# Fitting a nanobody to charged helices on a ribosomal subunit interface protein

How does a binder grip a surface where a few hydrophobic side chains lie among lysines, arginines and carboxylates? Covering the nonpolar carbon can pay, but any charge buried along with it loses water and needs a new partner. That is the problem posed by a helical face of the ribosomal subunit interface protein from Flavobacteriia.

The target sequence: MNIQIQAVNFNADKKLVKLIEDKIQSLTRYYDRIVGAEVYLKVQKTSEKNNKSVDLKISIPGKDPVVKKTSNTFEDALLQAISAMKNNLKRLKEKQRE

The starting nanobody: DVQLQESGGGLVQAGGSLRLSCAASGSIDDLLLLGWWRQAPGKEREFVARIYDVDNPQLADSVKGRFTISIDSAENTLALQMNRLKPEDTAVYYCFAFDDGIYWGQGTQVTVSS

A model of the two together, with the target as the first chain:
């Protein structure tokens, strides 16, 4: 699976990149036809908490489901995005059954 | 739903060690985040440790260098190794997990005597 990660206007550390890759790879347990993934990491311009944003796009045949989550850390935003995408992929797999 | 069960609590003298375990229903590898919180009498529940995967533990400042969080996939358990315990570590310790929501265990009492 091809995984592309972009940190918008900053450099993501290696531990975060590795965590993103591992959690995205785990999605194959719920949908076996994942072609690729795109992740955008953004820091929102605000003085308040919850300014770390993760945009996750998963490419599958015929569809590119997208999830966006924001949290105090990229790790927590990532987990929320992965949880939501897992549910999306499960629903898409169920629609393929008779 | 995920069911969590803690074990390993008890009474220990200050400076001693204790190891907590948390057993999960289903595969622990399907859980996105695991961790420990604690609640002392009359206080709010407070964060102790969490682990995103085996390479990404995070600990509260008050326990860094003394506590270690780990996952044993073969035993399907989460562990908290607590060393150099202090009386202020006395609390009910709760295992938690995140997947499609937050799940809590029933708690295990840890008492550290001076």
């Amino acid at each position: 699976m091809n995984i592309q990660i972009q940190a918008v206007n900053f450099n993501a550390d290696k531990k975060l990149v590795k965590l993103i890759e591992d959690k995205i790879q785990s999605l194959t347990r719920y949908y076996d036809r994942i072609v690729g993934a795109e992740v955008y990491l953004k820091v929102q311009k605000t003085s308040e908490k919850n300014n770390k944003s993760v945009d996750l796009k998963i490419s599958i045949p015929g569809k590119d489901p997208v999830v966006k989550k924001t949290s105090n850390t990229f790790e927590d935003a990532l987990l929320q995005a992965i949880s939501a995408m897992k549910n999306n992929l499960k629903r898409l797999k169920e629609k393929q059954r008779e | 739903d995920v069911q969590l069960q803690e074990s390993g609590g008890g009474l220990v003298q200050a400076g001693g060690s204790l190891r907590l375990s948390c057993a999960a229903s289903g595969s622990i590898d399907d859980l996105l985040l695991l961790g420990w919180w604690r609640q002392a009498p009359g206080k709010e529940r407070e964060f102790v440790a969490r682990i995103y995967d085996v390479d990404n533990p995070q600990l509260a400042d008050s326990v860094k260098g003394r506590f270690t969080i780990s996952i044993d996939s073969a035993e399907n358990t989460l562990a908290l190794q607590m060393n150099r315990l202090k009386p202020e570590d006395t609390a009910v310790y709760y295992c938690f997990a995140f997947d499609d929501g937050i799940y809590w265990g029933q708690g295990t009492q840890v008492t550290v005597s001076s």

Residues are numbered sequentially along each chain, without an antibody numbering scheme. Nothing here is measured: the structures are computed, and every binding outcome is inferred from them.

At the start, nanobody residues L32, L33, Y52 and F98 gather around the target's L79, while D30 and D99 form salt bridges with the target's R29 and K86. Each mutant is built on and compared with the baseline, the best design up to that point. Substitutions are always in the nanobody.

## 1. Y52→L

With Y52→L in CDR2, predicted affinity is higher. Leucine keeps tyrosine's contacts with the target's L19, E75 and L79, along with the backbone hydrogen bond to K23. The hydrogen bond to target D76 disappears, but nanobody R50 now forms a salt bridge with that residue. Nanobody D30 and D55 also gain backbone hydrogen bonds to target K86 and K15.

A compact, nonpolar side chain seems to suit the neighboring leucines, and may give R50 room to reach D76. This mutant becomes the baseline.

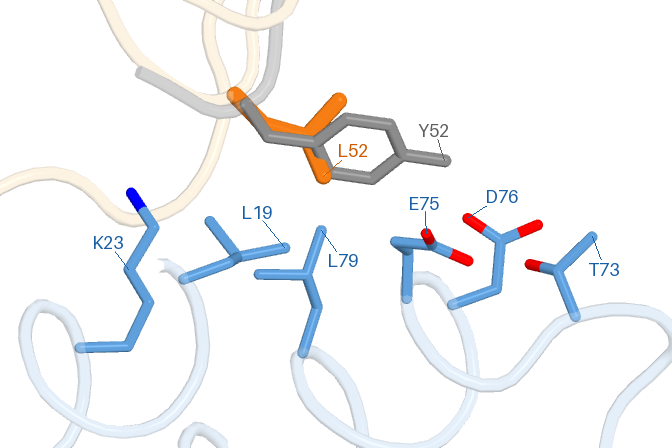
Y52→L near target L19, K23, T73, E75, D76 and L79, with the old side chain in gray, the new one in orange and target residues in blue. The close-ups each come from a single predicted structure, whose polar contacts are dashed; the discussion ignores those that don't recur across predictions.

## 2. I102→K

The CDR3 substitution I102→K is expected to reduce affinity. Neither side chain makes lasting contact with the target. Backbone hydrogen bonds from nanobody D55 to target K15 and from nanobody D100 to target N87 are lost, but how lysine would cause that is unclear. I102 stays.

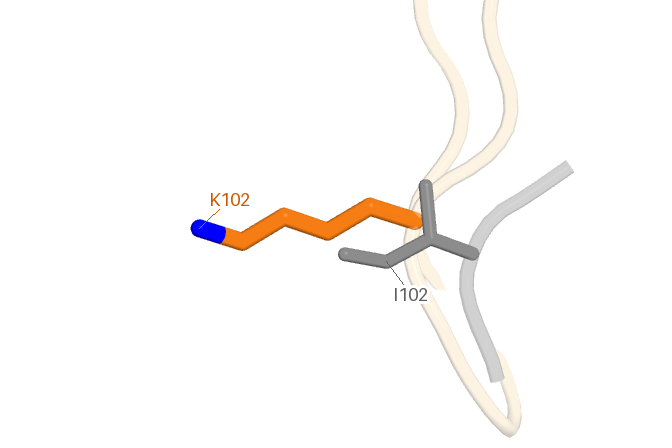
I102→K, with no target residue close enough to be drawn.

## 3. I28→V/N56→Y

For I28→V/N56→Y, computed binding goes up. Position 28 in CDR1 stays clear of the target. In CDR2, N56 only grazes the target's K15 and L19, whereas Y56 rests against both, reaches E75 and hydrogen-bonds to it. Tyrosine plausibly suits this mixed surface, with a ring to cover carbon and a hydroxyl for the carboxylate, though this pair alone cannot assign credit.

The backbone hydrogen bonds lost in mutant 2 vanish here too, so they appear dispensable. Both substitutions join the baseline.

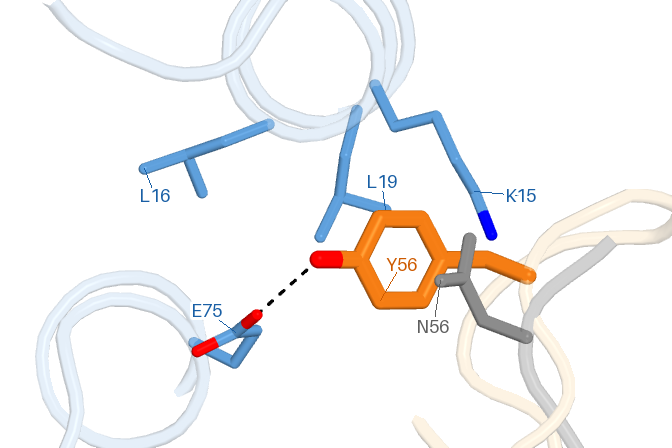
N56→Y beside target K15, L16, L19 and E75.

## 4. R50→F

R50→F sends predicted affinity far lower. In the baseline, this CDR2 arginine pairs with the target's D76, and the mutant cannot be placed on the target with confidence. Phenylalanine has nothing to offer a carboxylate, so the lost charge pairing is a likely cause. R50 is retained.

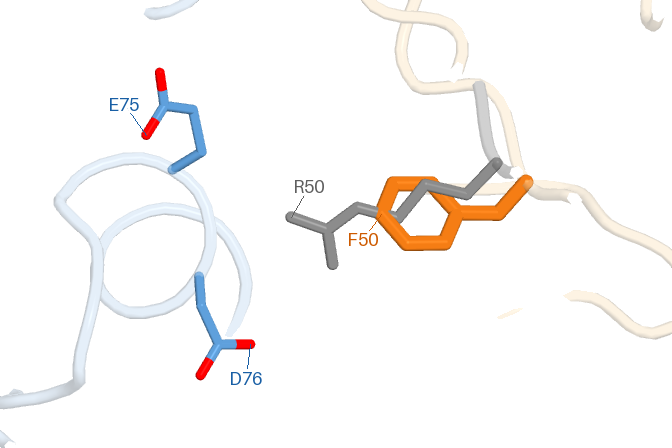
R50→F near target E75 and D76.

## 5. D53→T/D99→G

Computed binding goes down sharply with D53→T/D99→G, and no reliable complex emerges. The two aspartates have different surroundings: D53 in CDR2 lies near the like-charged target D22, while D99 in CDR3 forms a salt bridge with target K86 and a backbone hydrogen bond to S83. Chemistry makes the loss of D99 the more suspicious change, but the pair does not separate them. Neither is kept.

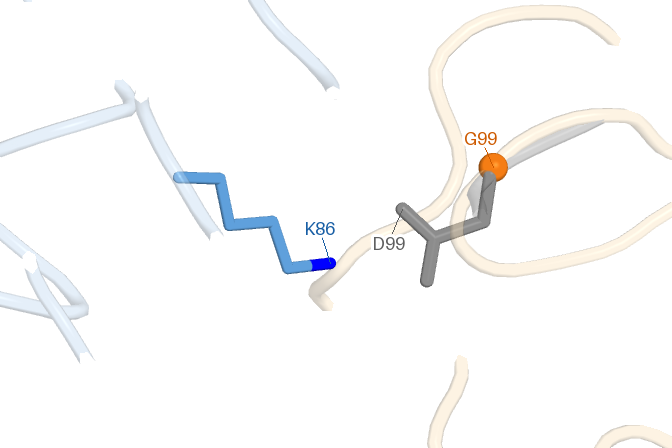
D99→G near target K86, with the mutant laid onto the baseline's pose.

## 6. L32→I/L52→Q

Together, L32→I/L52→Q are expected to reduce affinity greatly, and the binding mode becomes uncertain. Baseline L32, in CDR1, sits against the target's I82 and S83, and L52 against L19, E75 and L79. Isoleucine branches closer to the backbone, and glutamine brings a polar amide to a partly hydrophobic patch. Either could spoil the fit, and both leucines remain.

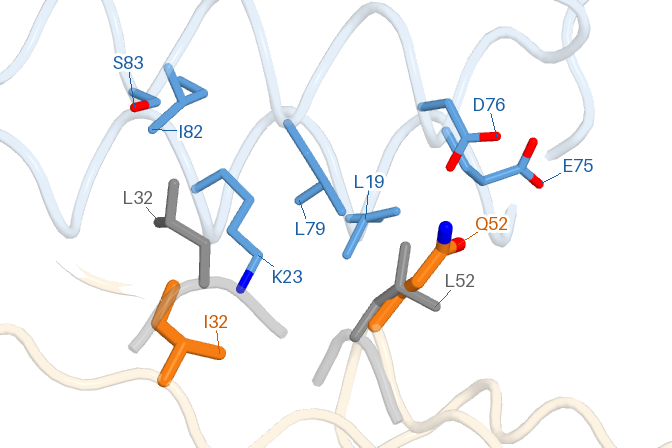
L52→Q and L32→I laid onto the baseline's pose, among target L19, K23, E75, D76, L79, I82 and S83.

## 7. L52→H

Predicted affinity is much lower with L52→H. Histidine still touches the target's L19 and L79, and it leans against and hydrogen-bonds to K23. Nearby, nanobody D53 gains a salt bridge to K23 and V54 meets target D22.

However, both position 52 and Y56 lose their packing against target E75, and nanobody D55 loses a salt bridge to target K18. A flat, polar ring apparently fits this spot less well than leucine, and the new polar contacts do not compensate. The baseline keeps L52.

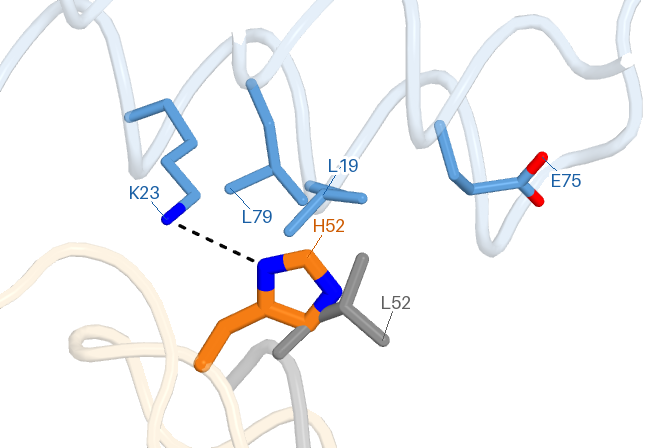
L52→H among target L19, K23, E75 and L79.

## 8. D99→Q

On its own, D99→Q makes computed binding go down steeply. The backbone hydrogen bond to target S83 survives, but a neutral amide cannot form the salt bridge to K86. The bridge between nanobody D55 and target K18 also goes. The result suggests that negative charge matters at position 99, and the aspartate stays.

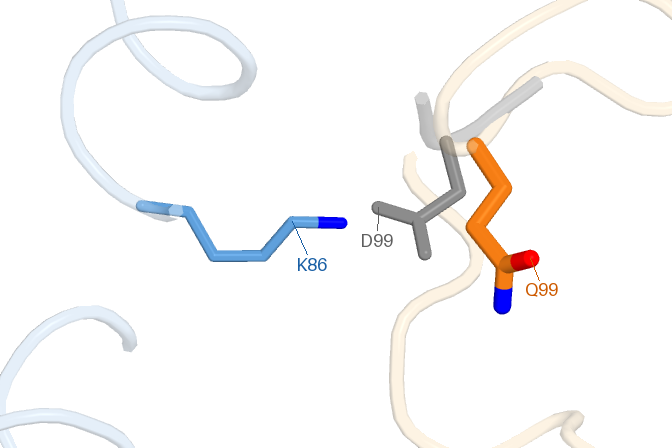
D99→Q beside target K86.

## 9. Y56→N

The reversion Y56→N is expected to reduce affinity. Asparagine merely brushes the target's K15 and L19 and no longer reaches E75. The backbone hydrogen bonds to target K15 and N87 return, and nanobody D99 adds packing against K86, without making up the difference. Because V28 is still present, this mutant isolates a benefit from the tyrosine introduced in mutant 3. Y56 remains.

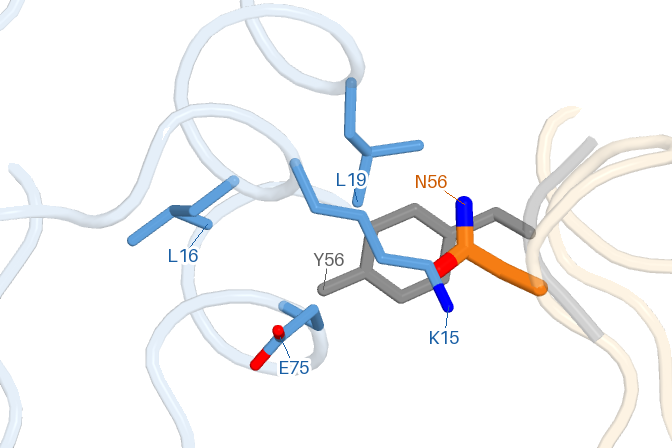
Y56→N beside target K15, L16, L19 and E75.

## 10. L32→W

With L32→W, predicted affinity is far lower, and the model offers no dependable placement. Leucine fits against the target's I82 and S83 while its backbone hydrogen-bonds to K23. Tryptophan is also hydrophobic, but its large, rigid ring system probably cannot fit the same space. L32 is kept.

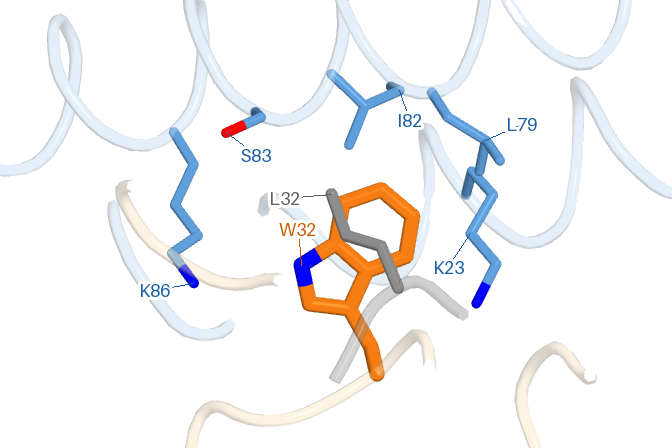
L32→W among target K23, L79, I82, S83 and K86.

## 11. S27→N/D99→G

The combination S27→N/D99→G is expected to reduce affinity substantially. Position 27 in CDR1 has no persistent target contact before or after. Glycine keeps the backbone hydrogen bond to target S83 but loses the K86 salt bridge. Nanobody D30 and D55 lose their bridges to target R29 and K18, while L32 gains contact with L79.

This fits the pattern of the other mutants lacking D99, although N27 may contribute. The baseline is unchanged.

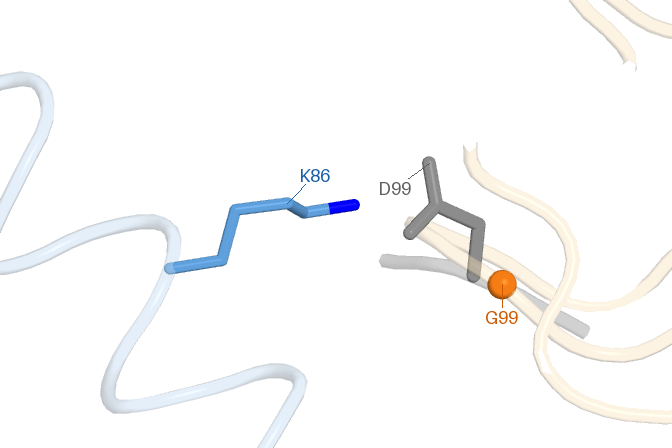
D99→G beside target K86.

## 12. L33→I/Y56→F

For L33→I/Y56→F, computed binding goes down a long way, leaving no trustworthy model of the complex. Phenylalanine lacks the hydroxyl with which Y56 hydrogen-bonds to target E75. Isoleucine reshapes a CDR1 side chain that lies against target L79. Both look conservative, and either or both could be responsible. Neither is carried forward.

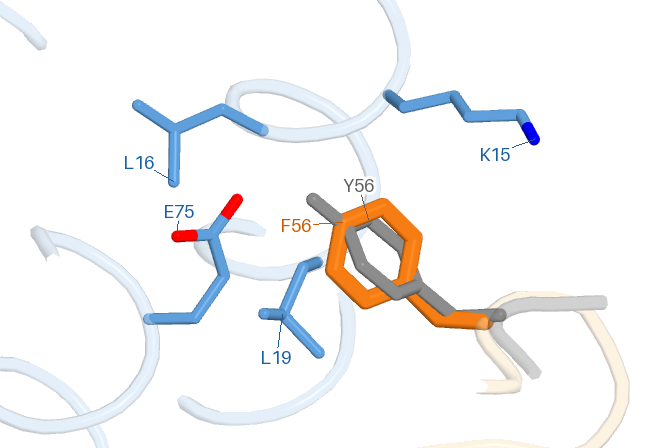
Y56→F near target K15, L16, L19 and E75.

## 13. D30→L/Y56→R

D30→L/Y56→R leaves predicted affinity about the same. L30, in CDR1, trades a salt bridge to target R29 and a hydrogen bond to Y30 for packing against S26 and R29. R56 still lies along target K15 and L19, hydrogen-bonds to the K15 backbone and forms a salt bridge with E75. Like tyrosine, it offers a carbon-rich body with a polar tip.

Among other shifts, nanobody L32 gains contact with target K23 and L79, while L52 loses L19. The substitutions may each be tolerated or may offset one another. The baseline stands.

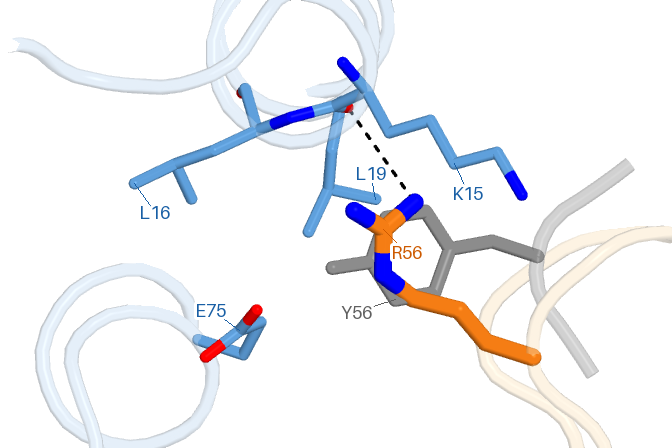
Y56→R beside target K15, L16, L19 and E75.

## 14. S27→L

S27→L is expected to reduce affinity severely, and the nanobody's position on the target becomes doubtful. Serine has no regular target contact to lose, so the contacts do not explain this result. A bulkier residue might disturb the shape of CDR1, which could also apply to N27 in mutant 11. S27 stays.

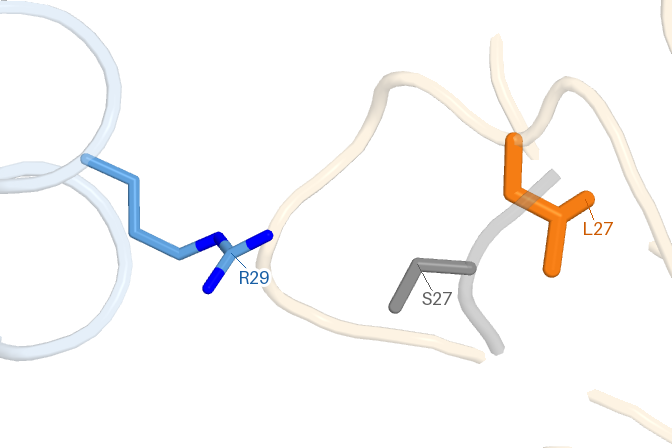
S27→L near target R29, with the mutant laid onto the baseline's pose.

## 15. D30→E/D53→Y

Predicted affinity is much lower for D30→E/D53→Y, with no convincing bound arrangement. Glutamate preserves the charge facing target R29 and Y30 but extends its reach. Tyrosine removes the like charge near target D22 but adds considerable bulk. Crowding at either site is possible, and neither substitution is adopted.

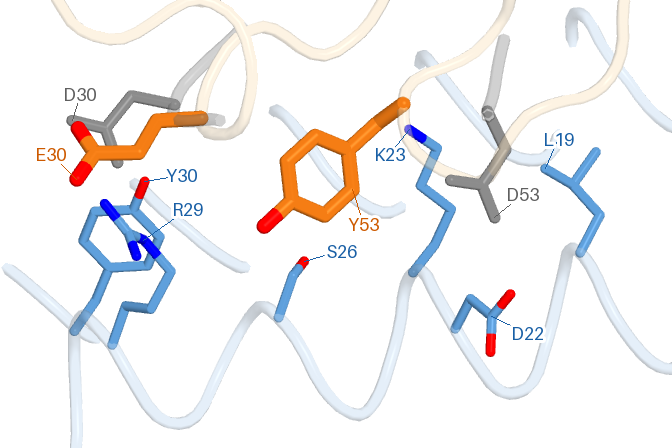
D30→E and D53→Y laid onto the baseline's pose, near target L19, D22, K23, S26, R29 and Y30.

## 16. L34→M/D53→T

With L34→M/D53→T, computed binding is essentially unchanged. Position 34 in CDR1 does not engage the target in either form. T53 removes a negative charge near target D22 and only skims L19, D22 and K23. Threonine thus appears tolerated, which points further toward D99→G as the trouble in mutant 5. The pair is not carried forward.

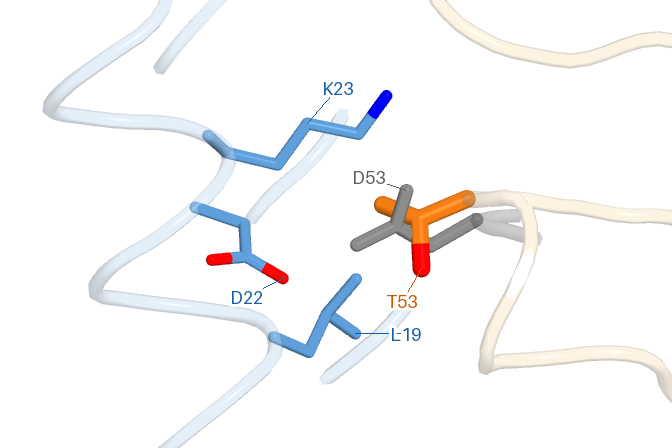
D53→T near target L19, D22 and K23.

## 17. L33→A/D53→T

The pair L33→A/D53→T is expected to enhance affinity. Alanine retains only a faint contact with target L79, and T53 again sits lightly by L19, D22 and K23. The salt bridge from nanobody D55 to target K18 is lost, so it seems inessential.

Trimming position 33 may let its neighbors settle while threonine relieves repulsion. Mutant 16 hints that alanine matters, but neither substitution is tested alone. Both enter the baseline.

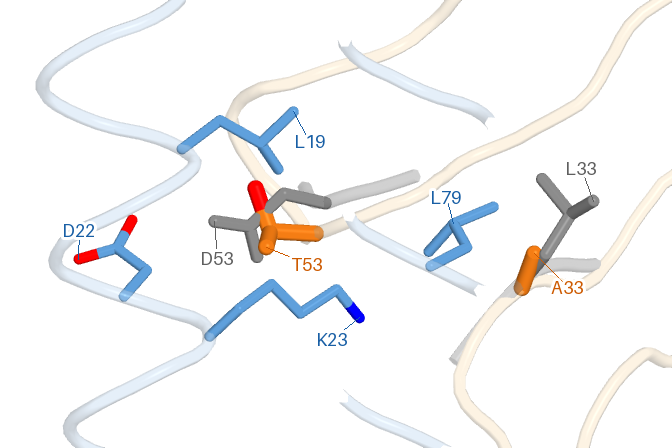
D53→T and L33→A near target L19, D22, K23 and L79.

## The resulting design

The best design carries I28→V/L33→A/Y52→L/D53→T/N56→Y. Its predicted affinity is far higher than the starting nanobody's, and its interface is modelled with confidence.

Its sequence: DVQLQESGGGLVQAGGSLRLSCAASGSVDDLLALGWWRQAPGKEREFVARILTVDYPQLADSVKGRFTISIDSAENTLALQMNRLKPEDTAVYYCFAFDDGIYWGQGTQVTVSS

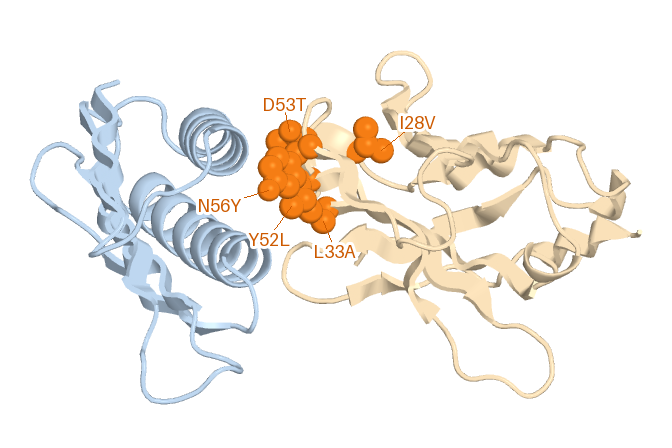
The whole final complex, with the target in pale blue, the nanobody in pale orange and side chains that differ from the start as orange spheres.

## What this target wants

The predictions favor a closely fitted hydrophobic center. Nanobody L52 covers the target's L19 and L79, L32 meets I82 and S83, and F98, which is never varied, rests against L79 and S83. Leucine is the best side chain tried at both 32 and 52.

Around that center, they favor complementary charges: a positive R50 for target D76 and a negative D99 for target K86. Position 56 appears to need a long side chain that covers target K15 and L19 and offers E75 a polar partner. Tyrosine has the clearest support, and arginine may also serve. D30 pairs with target R29 and Y30, although that charge can be given up alongside Y56→R.

Small residues at 33 and 53 are favored as a pair, with a neutral one facing target D22. Nanobody D55 still lies near that carboxylate, an untested source of possible repulsion.

The predictions argue against removing the charge at 50 or 99, placing a polar ring at 52, or adding a bulky residue at 32. They also counsel care at 27 and 102, where substitutions lower computed binding even though the original side chains make no lasting contact with the target.